# Antibody Fv substitutions at the interface with GTP pyrophosphokinase

The target is GTP pyrophosphokinase from Clostridia bacterium: MLDTERIVDARWAMDAKSSYTATIQVEANERTGLLMDISQVLASMNISIITMNAKTDKNNDIVWTLLTFDVVSAGQLDNIIKSMRKIRGVTRAYRINV

The starting Fv, with its heavy and light chains each numbered sequentially: VH: QVQLQESGAELVRPGASVKLSCKASGYSITDSEMNWVKQRPGQGLEWIGNIFTILDFINYNQKFKDKATLTVDKSSNTAYIQLSSPTSEDSAVYYCTRLYSRFIYWGQGTTLTVSA VL: DIQLTQSPALMSASPGEKVTMTCSASSSVNYIYWYQQKPRSSPKPWIYLTSNLASGVPARFSGSGSGTSYSLTISSMEAEDAATYYCQQLETLPFTFGGGTKLELK

Structure prediction before any mutation:
């Protein structure tokens, strides 16, 4: 009988391309088209948005956006975050644990 | 004008839970976030975590996940940090701070002393 | 965690001298934030988004850098500039600080 721990290890290796759910937060200055540009990063990578929740601190014109989506690797997640940081008006973006 | 007013200095015995407060004025914490930072005497600054009232979630530095609990009271516009089972390592100044990239404010700090 | 290393840990400067201190990140960041702290006082916002002076900061201060290498410069040292300066990153949890540079008047 195969060692159950070895079977689990083999499954994780075979699931190296499996996806997992990640959530990121984006801080940006409010502007027309901001949420469109944020959404477009994921769309351009053929990644469907599971949830998107955006709220504005109107006293400071700061928009906070939570995005949840599936990724296949930490590298892909890092690339998404780097792309978010390049959007005009975005001041920071980072992964959170929900 | 934005101000963060922290509670007064605390002297506690080891193990006696303590709760420090930070009252915000000039804005509503329900539309914002609050961070907590620890500074031990003669040492640097450590970010403990933040509570994002505007989005109803909390981030903890993993180092402090089992030590600190962050809460807010929306009716009093006050944020809190509760420290469980304090030891001498928890003796420090604790700051509340709002860390927007363009709009950063700090409280005056609360000194916590955990006596032997 | 992104480690921020400030150099030097301690330095002295005479009035009128140019002062430069550095903040090195263990991996690339887009922006660094600087704080000034004097004894018995809270840290004061000094420079945000790498190069923007906070309200009330004298024009002799400047910030620059990109990637993993950032600096704070004082074009001409004044006595009131003696303080400890900290850098921070606000884009990868946990939001880490540098260890500080203590600047003393010579």
């Amino acid at each position: 009988m195969l060692d159950t721990e070895r079977i689990v290890d083999a499954r994780w290796a075979m699931d190296a391309k499996s996806s997992y759910t990640a959530t990121i937060q984006v801080e940006a200055n409010e502007r027309t088209g901001l949420l469109m540009d944020i959404s477009q990063v994921l769309a351009s990578m053929n990644i469907s948005i599971i949830t998107m929740n955006a709220k504005t601190d109107k006293n400071n014109d700061i928009v906070w956006t939570l995005l949840t989506f599936d990724v296949v690797s930490a590298g892909q997640l890092d690339n998404i975050i780097k792309s978010m940081r390049k959007i005009r008006g975005v001041t920071r973006a980072y992964r959170i644990n929900v | 004008q934005v101000q963060l007013q922290e509670s007064g200095a605390e002297l506690v015995r080891p193990g006696a839970s303590v709760k420090l407060s930070c009252k915000a004025s000039g804005y509503s914490i329900t539309d914002s976030e609050m961070n907590w930072v620890k500074q031990r005497p003669g040492q640097g600054l450590e970010w403990i975590g933040n509570i994002f009232t505007i989005l109803d979630f909390i981030n903890y530095n993993q180092k402090f996940k089992d030590k600190a609990t962050l809460t807010v009271d929306k009716s009093s516009n006050t944020a809190y940090i509760q420290l469980s089972s304090p030891t001498s390592e928890d003796s420090a100044v604790y700051y509340c701070t709002r860390l927007y990239s363009r709009f950063i404010y700090w409280g005056q700090g609360t000194t916590l002393t955990v006596s032997a | 965690d992104i480690q921020l290393t400030q150099s030097p840990a301690l330095m002295s400067a005479s009035p009128g001298e140019k002062v430069t201190m550095t903040c090195s990140a263990s991996s690339s960041v887009n922006y660094i934030y600087w704080y000034q702290q004097k004894p018995r006082s809270s840290p004061k916002p000094w420079i945000y988004l790498t190069s923007n002076l906070a309200s009330g900061v004298p024009a002799r201060f400047s910030g620059s850098g990109s990637g993993t290498s950032y600096s704070l410069t004082i074009s001409s040292m004044e006595a009131e500039d003696a303080a400890t300066y900290y850098c921070q990153q606000l884009e990868t949890l946990p939001f880490t600080f540098g260890g500080g540079t203590k600047l003393e008047l010579k």

All structures and binding effects described here are computed predictions rather than experimental measurements.

## Heavy CDR3 and the light-chain loops

The first variant carries heavy R102->L, replacing a CDR-H3 arginine that hydrogen-bonds to target N29. With this substitution, the complex is predicted to be less stable than with the starting design, which remains the current lead. The leucine rests against target T91, heavy L99 loses its backbone hydrogen bond to target R92, and heavy E33 pairs with that arginine while approaching the like-charged target E27. The cost may lie in this wider rearrangement.

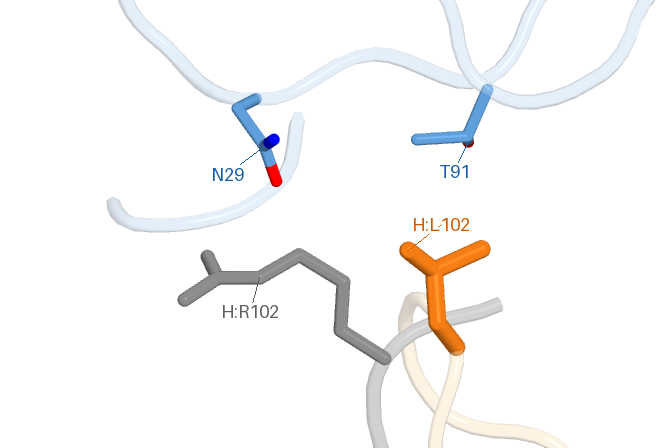
Heavy R102->L, with the old side chain in gray, the new one in orange, and target N29 and T91 in blue. The close-ups each come from a single predicted structure, whose polar contacts are dashed; the discussion ignores those that don't recur across predictions.

Light N30->D places an acid in CDR-L1, where asparagine packs against target R85. In a word, predicted binding is worse. The aspartate only grazes target R85 and forms no salt bridge with it, which suggests that a nearby opposite charge does not make up for the lost packing.

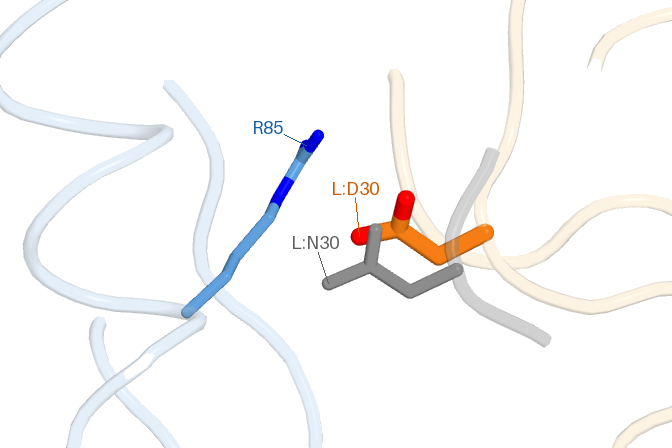
Light N30->D beside target R85.

Heavy L99->T and light T92->V come together. Heavy L99 makes a backbone hydrogen bond to target R92, while light T92 lightly brushes target R85 and Y94. This variant may well bind less tightly than the current lead, according to the prediction. The new threonine keeps the backbone bond and the valine stays marginal to target R85, but heavy-chain packing on target Q25 and D57 is lost. Neither substitution can be blamed separately.

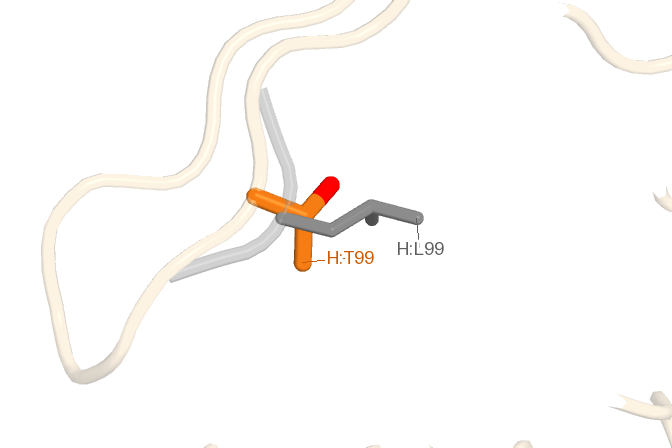
Heavy L99->T, with no target residue near enough to be drawn.

Light L90->V shortens a CDR-L3 residue that both packs against target R92 and forms a backbone hydrogen bond to it. The substitution makes modelled binding far worse. Valine retains the packing but loses the bond, and heavy Y100 lets go of target D57. A side chain branched so close to the main chain may shift the loop out of bonding position.

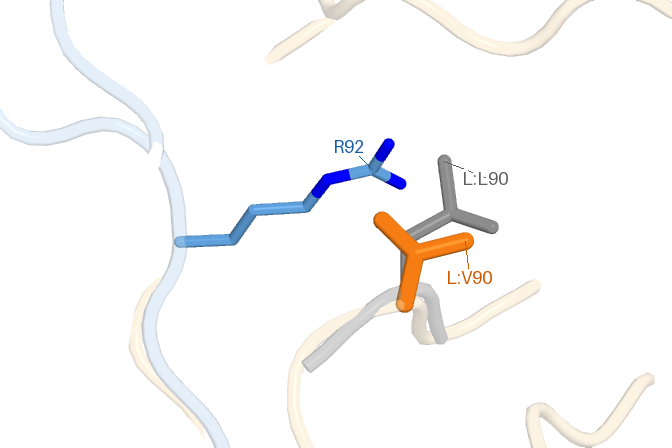
Light L90->V beside target R92.

Heavy R102->Y puts an aromatic ring in place of the arginine that bonds to target N29. Given this change, binding is expected to be essentially unaltered, and the substitution is not carried forward. Tyrosine finds no stable partner, while heavy L99 trades its backbone bond to target R92 for packing. The bond to target N29 thus appears dispensable, and its loss alone is unlikely to explain the leucine result.

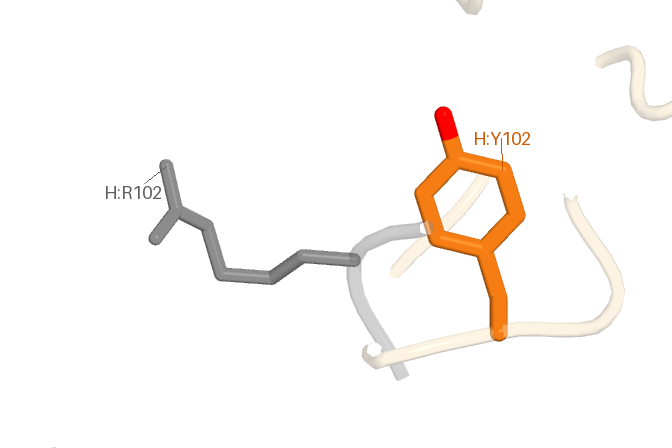
Heavy R102->Y, with the old binder overlaid on the new pose and no target residue near enough to be drawn.

Light F95->L removes a CDR-L3 ring that lies against target Y94. Once the binder acquires it, the complex is predicted to be less stable. Leucine loses that contact and only skims target R92. The broad face of phenylalanine probably reaches and covers the target tyrosine in a way that the smaller side chain cannot.

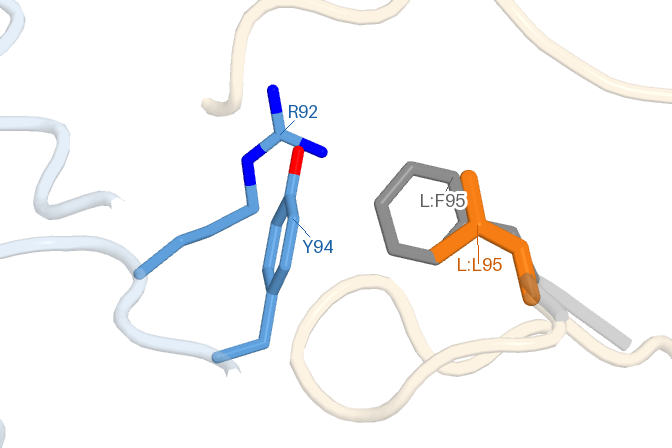
Light F95->L with target R92 and Y94.

The next variant combines heavy Y100->R with light L93->W. Heavy Y100 hydrogen-bonds to target D57 and packs against target D57, N60, I62 and W64, while light L93 lies on target Y94 and I96. The predicted result, in short, is far worse. No reliable pose emerges, so the new contacts are unknown. Added charge, added bulk or both could be responsible.

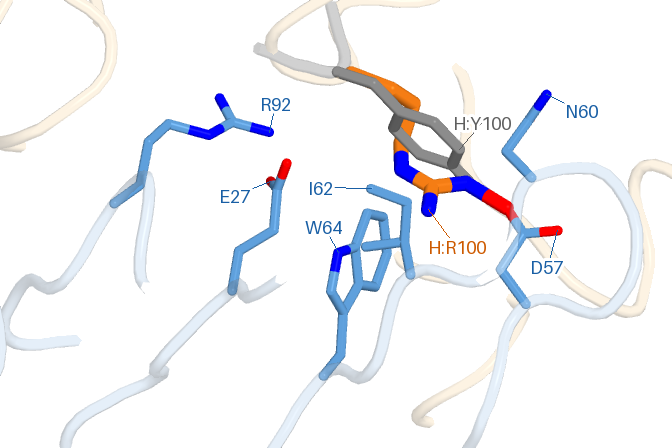
Heavy Y100->R with target E27, D57, N60, I62, W64 and R92.

Heavy L99->R and light L90->R replace two leucines that each make a backbone hydrogen bond to target R92, with light L90 also packing against it. Taken as a pair, they are expected to bind far less tightly than the current lead. The Fv again cannot be placed with confidence. Repulsion from target R92 is a plausible cause, although there are no dependable contacts to confirm it.

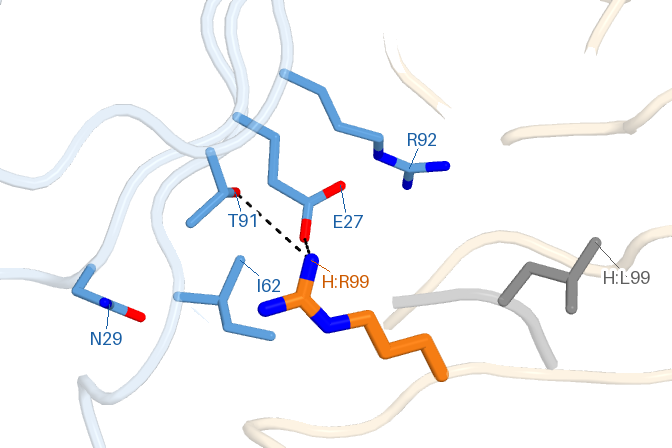
Heavy L99->R with target E27, N29, I62, T91 and R92.

Light T92->I enlarges a CDR-L3 residue that has only glancing contact with target R85 and Y94. It makes the Fv a far worse binder in the prediction, so the starting design is still the current lead. Isoleucine packs against target R85, and heavy R98 gains a salt bridge to target D57 as heavy I54 loses contact there. These modest changes do not explain so large a decline.

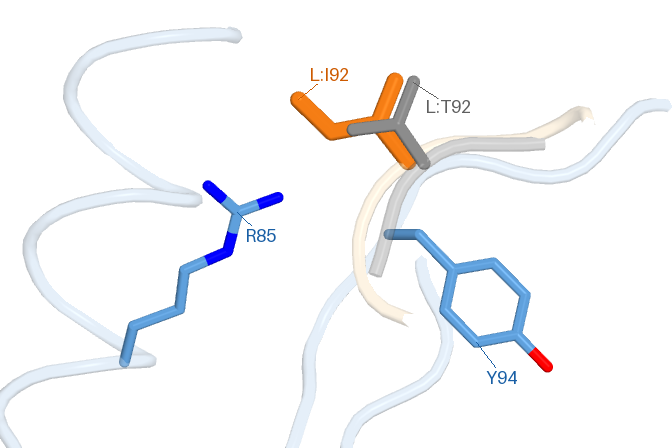
Light T92->I with target R85 and Y94.

## The loops facing target K55, R85 and N29

Heavy I54->Y is paired with light E91->D. Heavy I54, in CDR-H2, packs against target K55, D57 and W64, while light E91, in CDR-L3, holds target R85 through packing, a backbone hydrogen bond and a salt bridge. Given both substitutions, binding is expected to improve, and this variant becomes the current lead.

The tyrosine packs only on target K55, and the aspartate keeps the packing and backbone bond to target R85 without the salt bridge. CDR-H1 now joins in: heavy D31 forms a salt bridge with target K55, and heavy S32 meets target W64. This engagement may outweigh the losses, which include the bond from heavy Y100 to target D57, but neither substitution can be credited alone.

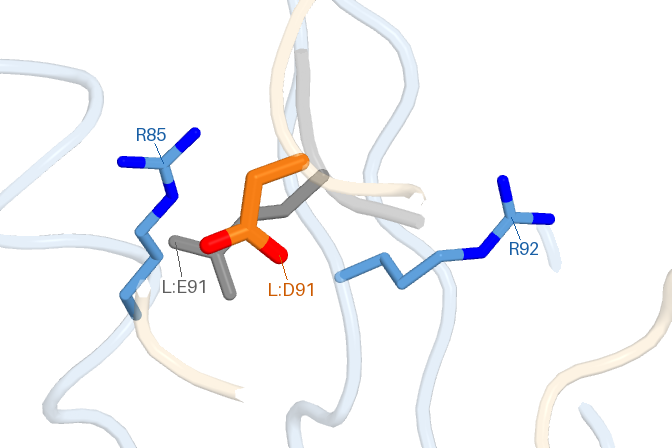
Light E91->D with target R85 and R92.

Heavy R102->L is now made in the new lead, where the arginine hydrogen-bonds to target N29 and the backbone of target N60. With leucine in place, the computed complex is less stable. The new side chain scarcely reaches target T91, and contacts fall away between heavy S32 and target W64 and between heavy L55 and target N53 and A54. Leucine seems to suit this largely polar site poorly in both backgrounds.

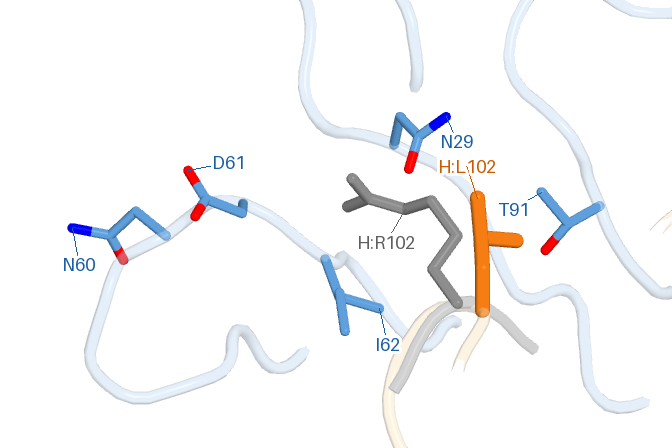
Heavy R102->L with target N29, N60, D61, I62 and T91.

Heavy Y54->I restores the original residue where tyrosine packs on target K55, and light N30->G removes a side chain that rests on target R85. Put briefly, the prediction is far worse. Isoleucine contacts target K55 and W64 and makes a backbone bond to the former, while glycine has no lasting contact. The CDR-H1 contacts with target K55 and W64 disappear, although light D91 gains a salt bridge to target R85. Losses on either chain could account for the decline.

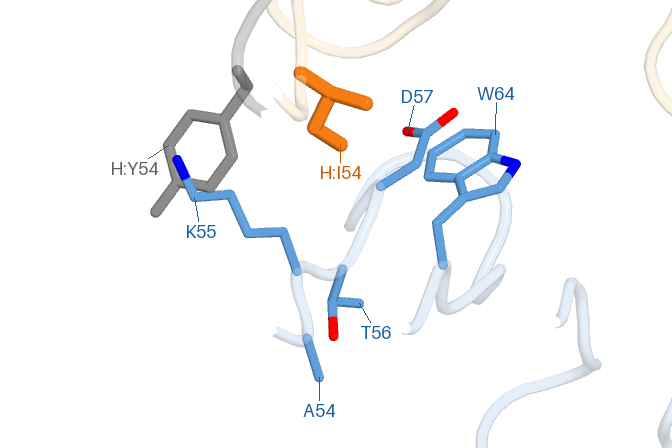
Heavy Y54->I with target A54, K55, T56, D57 and W64.

## The surfaces around target Y94 and W64

Light L93->N exchanges a CDR-L3 leucine lying against target Y94 for a polar amide. Taken alone, the substitution is predicted to give tighter binding than the current lead, and it is carried forward. Asparagine merely brushes target N97. Heavy Y100 regains its bond and packing with target D57, while heavy D31 loses its salt bridge and heavy E33 approaches target E27. These mixed changes offer no clear explanation, though a polar residue may be better suited to the rim of the interface.

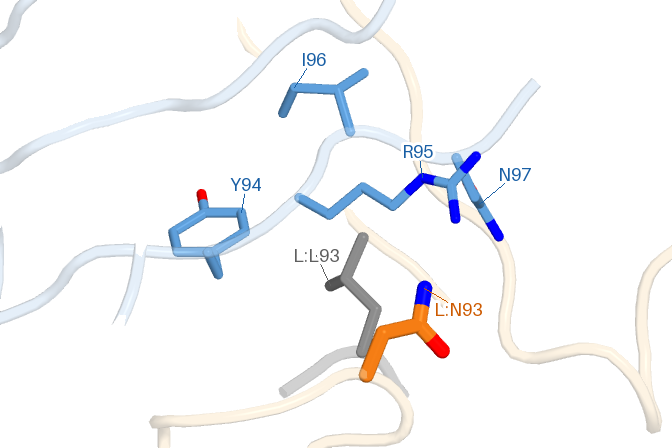
Light L93->N with target Y94, R95, I96 and N97.

Heavy Y100->S removes the CDR-H3 ring that hydrogen-bonds to target D57 and packs against target D57, I62 and W64. The substitution makes the Fv bind better in the model, and this variant becomes the current lead. Serine sits at the fringe of target E27, I62 and W64. Meanwhile, heavy D31 recovers its salt bridge to target K55, heavy L55 packs on that lysine again, and heavy S32 returns to target W64. A small side chain may leave room for the neighboring loops to settle onto the target.

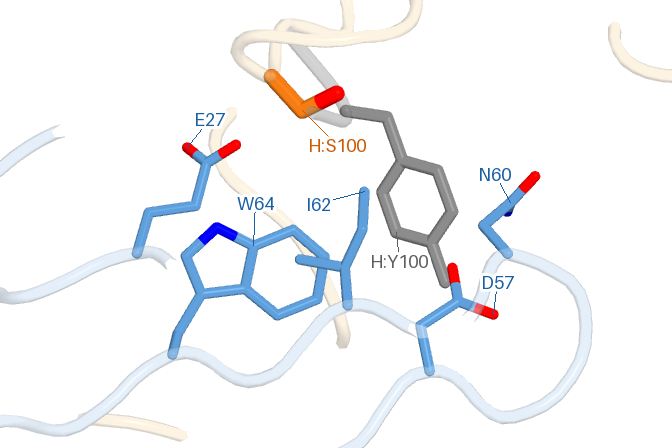
Heavy Y100->S with target E27, D57, N60, I62 and W64.

Heavy N59->D adds a charge in CDR-H2, where asparagine packs against target I96 and hydrogen-bonds to the backbone of target N97. Given this substitution, expected binding is about the same, and the current lead is retained. Aspartate preserves both contacts, probably because it is similar in size and can also accept a hydrogen bond.

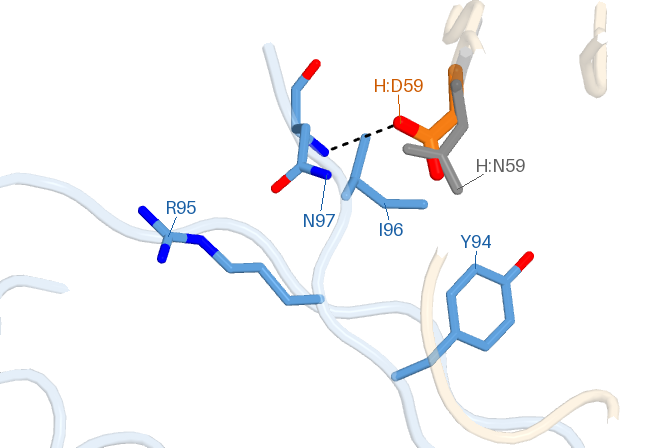
Heavy N59->D with target Y94, R95, I96 and N97.

## The interface as a whole

The best design carries heavy I54->Y, heavy Y100->S, light E91->D and light L93->N. It is predicted to bind far better than the starting Fv, with a confidently modelled interface.

Its sequence is: VH: QVQLQESGAELVRPGASVKLSCKASGYSITDSEMNWVKQRPGQGLEWIGNIFTYLDFINYNQKFKDKATLTVDKSSNTAYIQLSSPTSEDSAVYYCTRLSSRFIYWGQGTTLTVSA VL: DIQLTQSPALMSASPGEKVTMTCSASSSVNYIYWYQQKPRSSPKPWIYLTSNLASGVPARFSGSGSGTSYSLTISSMEAEDAATYYCQQLDTNPFTFGGGTKLELK

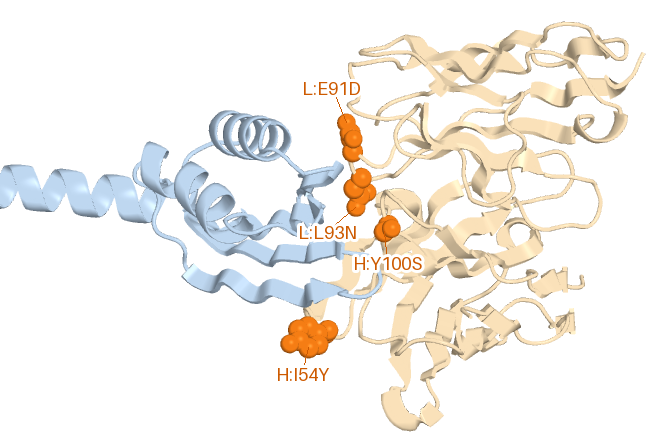
The final complex, with the target in pale blue, the binder in pale orange, and side chains that differ from the start as orange spheres.

On the heavy chain, the predictions favor broad coverage of the target's strands. Around target K55 and W64, this means an acid at heavy 31, a small serine at heavy 32, and aromatic or aliphatic packing from heavy F52, Y54 and L55. Heavy F57 and F103 cover the hydrophobic target residues L66, I96 and I62, while heavy E33 and R98 pair with target R92 and D57, respectively. Most of these roles are inferred from contacts alone. Among the tested positions, heavy 100 favors serine over tyrosine, heavy 102 accepts arginine or tyrosine but fares worse with leucine, and heavy 59 takes asparagine or aspartate.

On the light chain, the predictions favor leucine at 90 against target R92, an aromatic ring at 95 against target Y94, and asparagine at 30 against target R85. Small polar residues suit light 92 and 93. Aspartate at light 91 keeps the backbone bond to target R85, although it is favored only as tested, together with heavy Y54.

The predictions argue against shrinking light L90 or F95, placing an acid at light 30, or putting isoleucine at light 92. They also disfavor paired arginines near target R92, and arginine at heavy 100 combined with tryptophan at light 93. Overall, the modelled fit of the loops together appears to matter more than how much target any one side chain touches.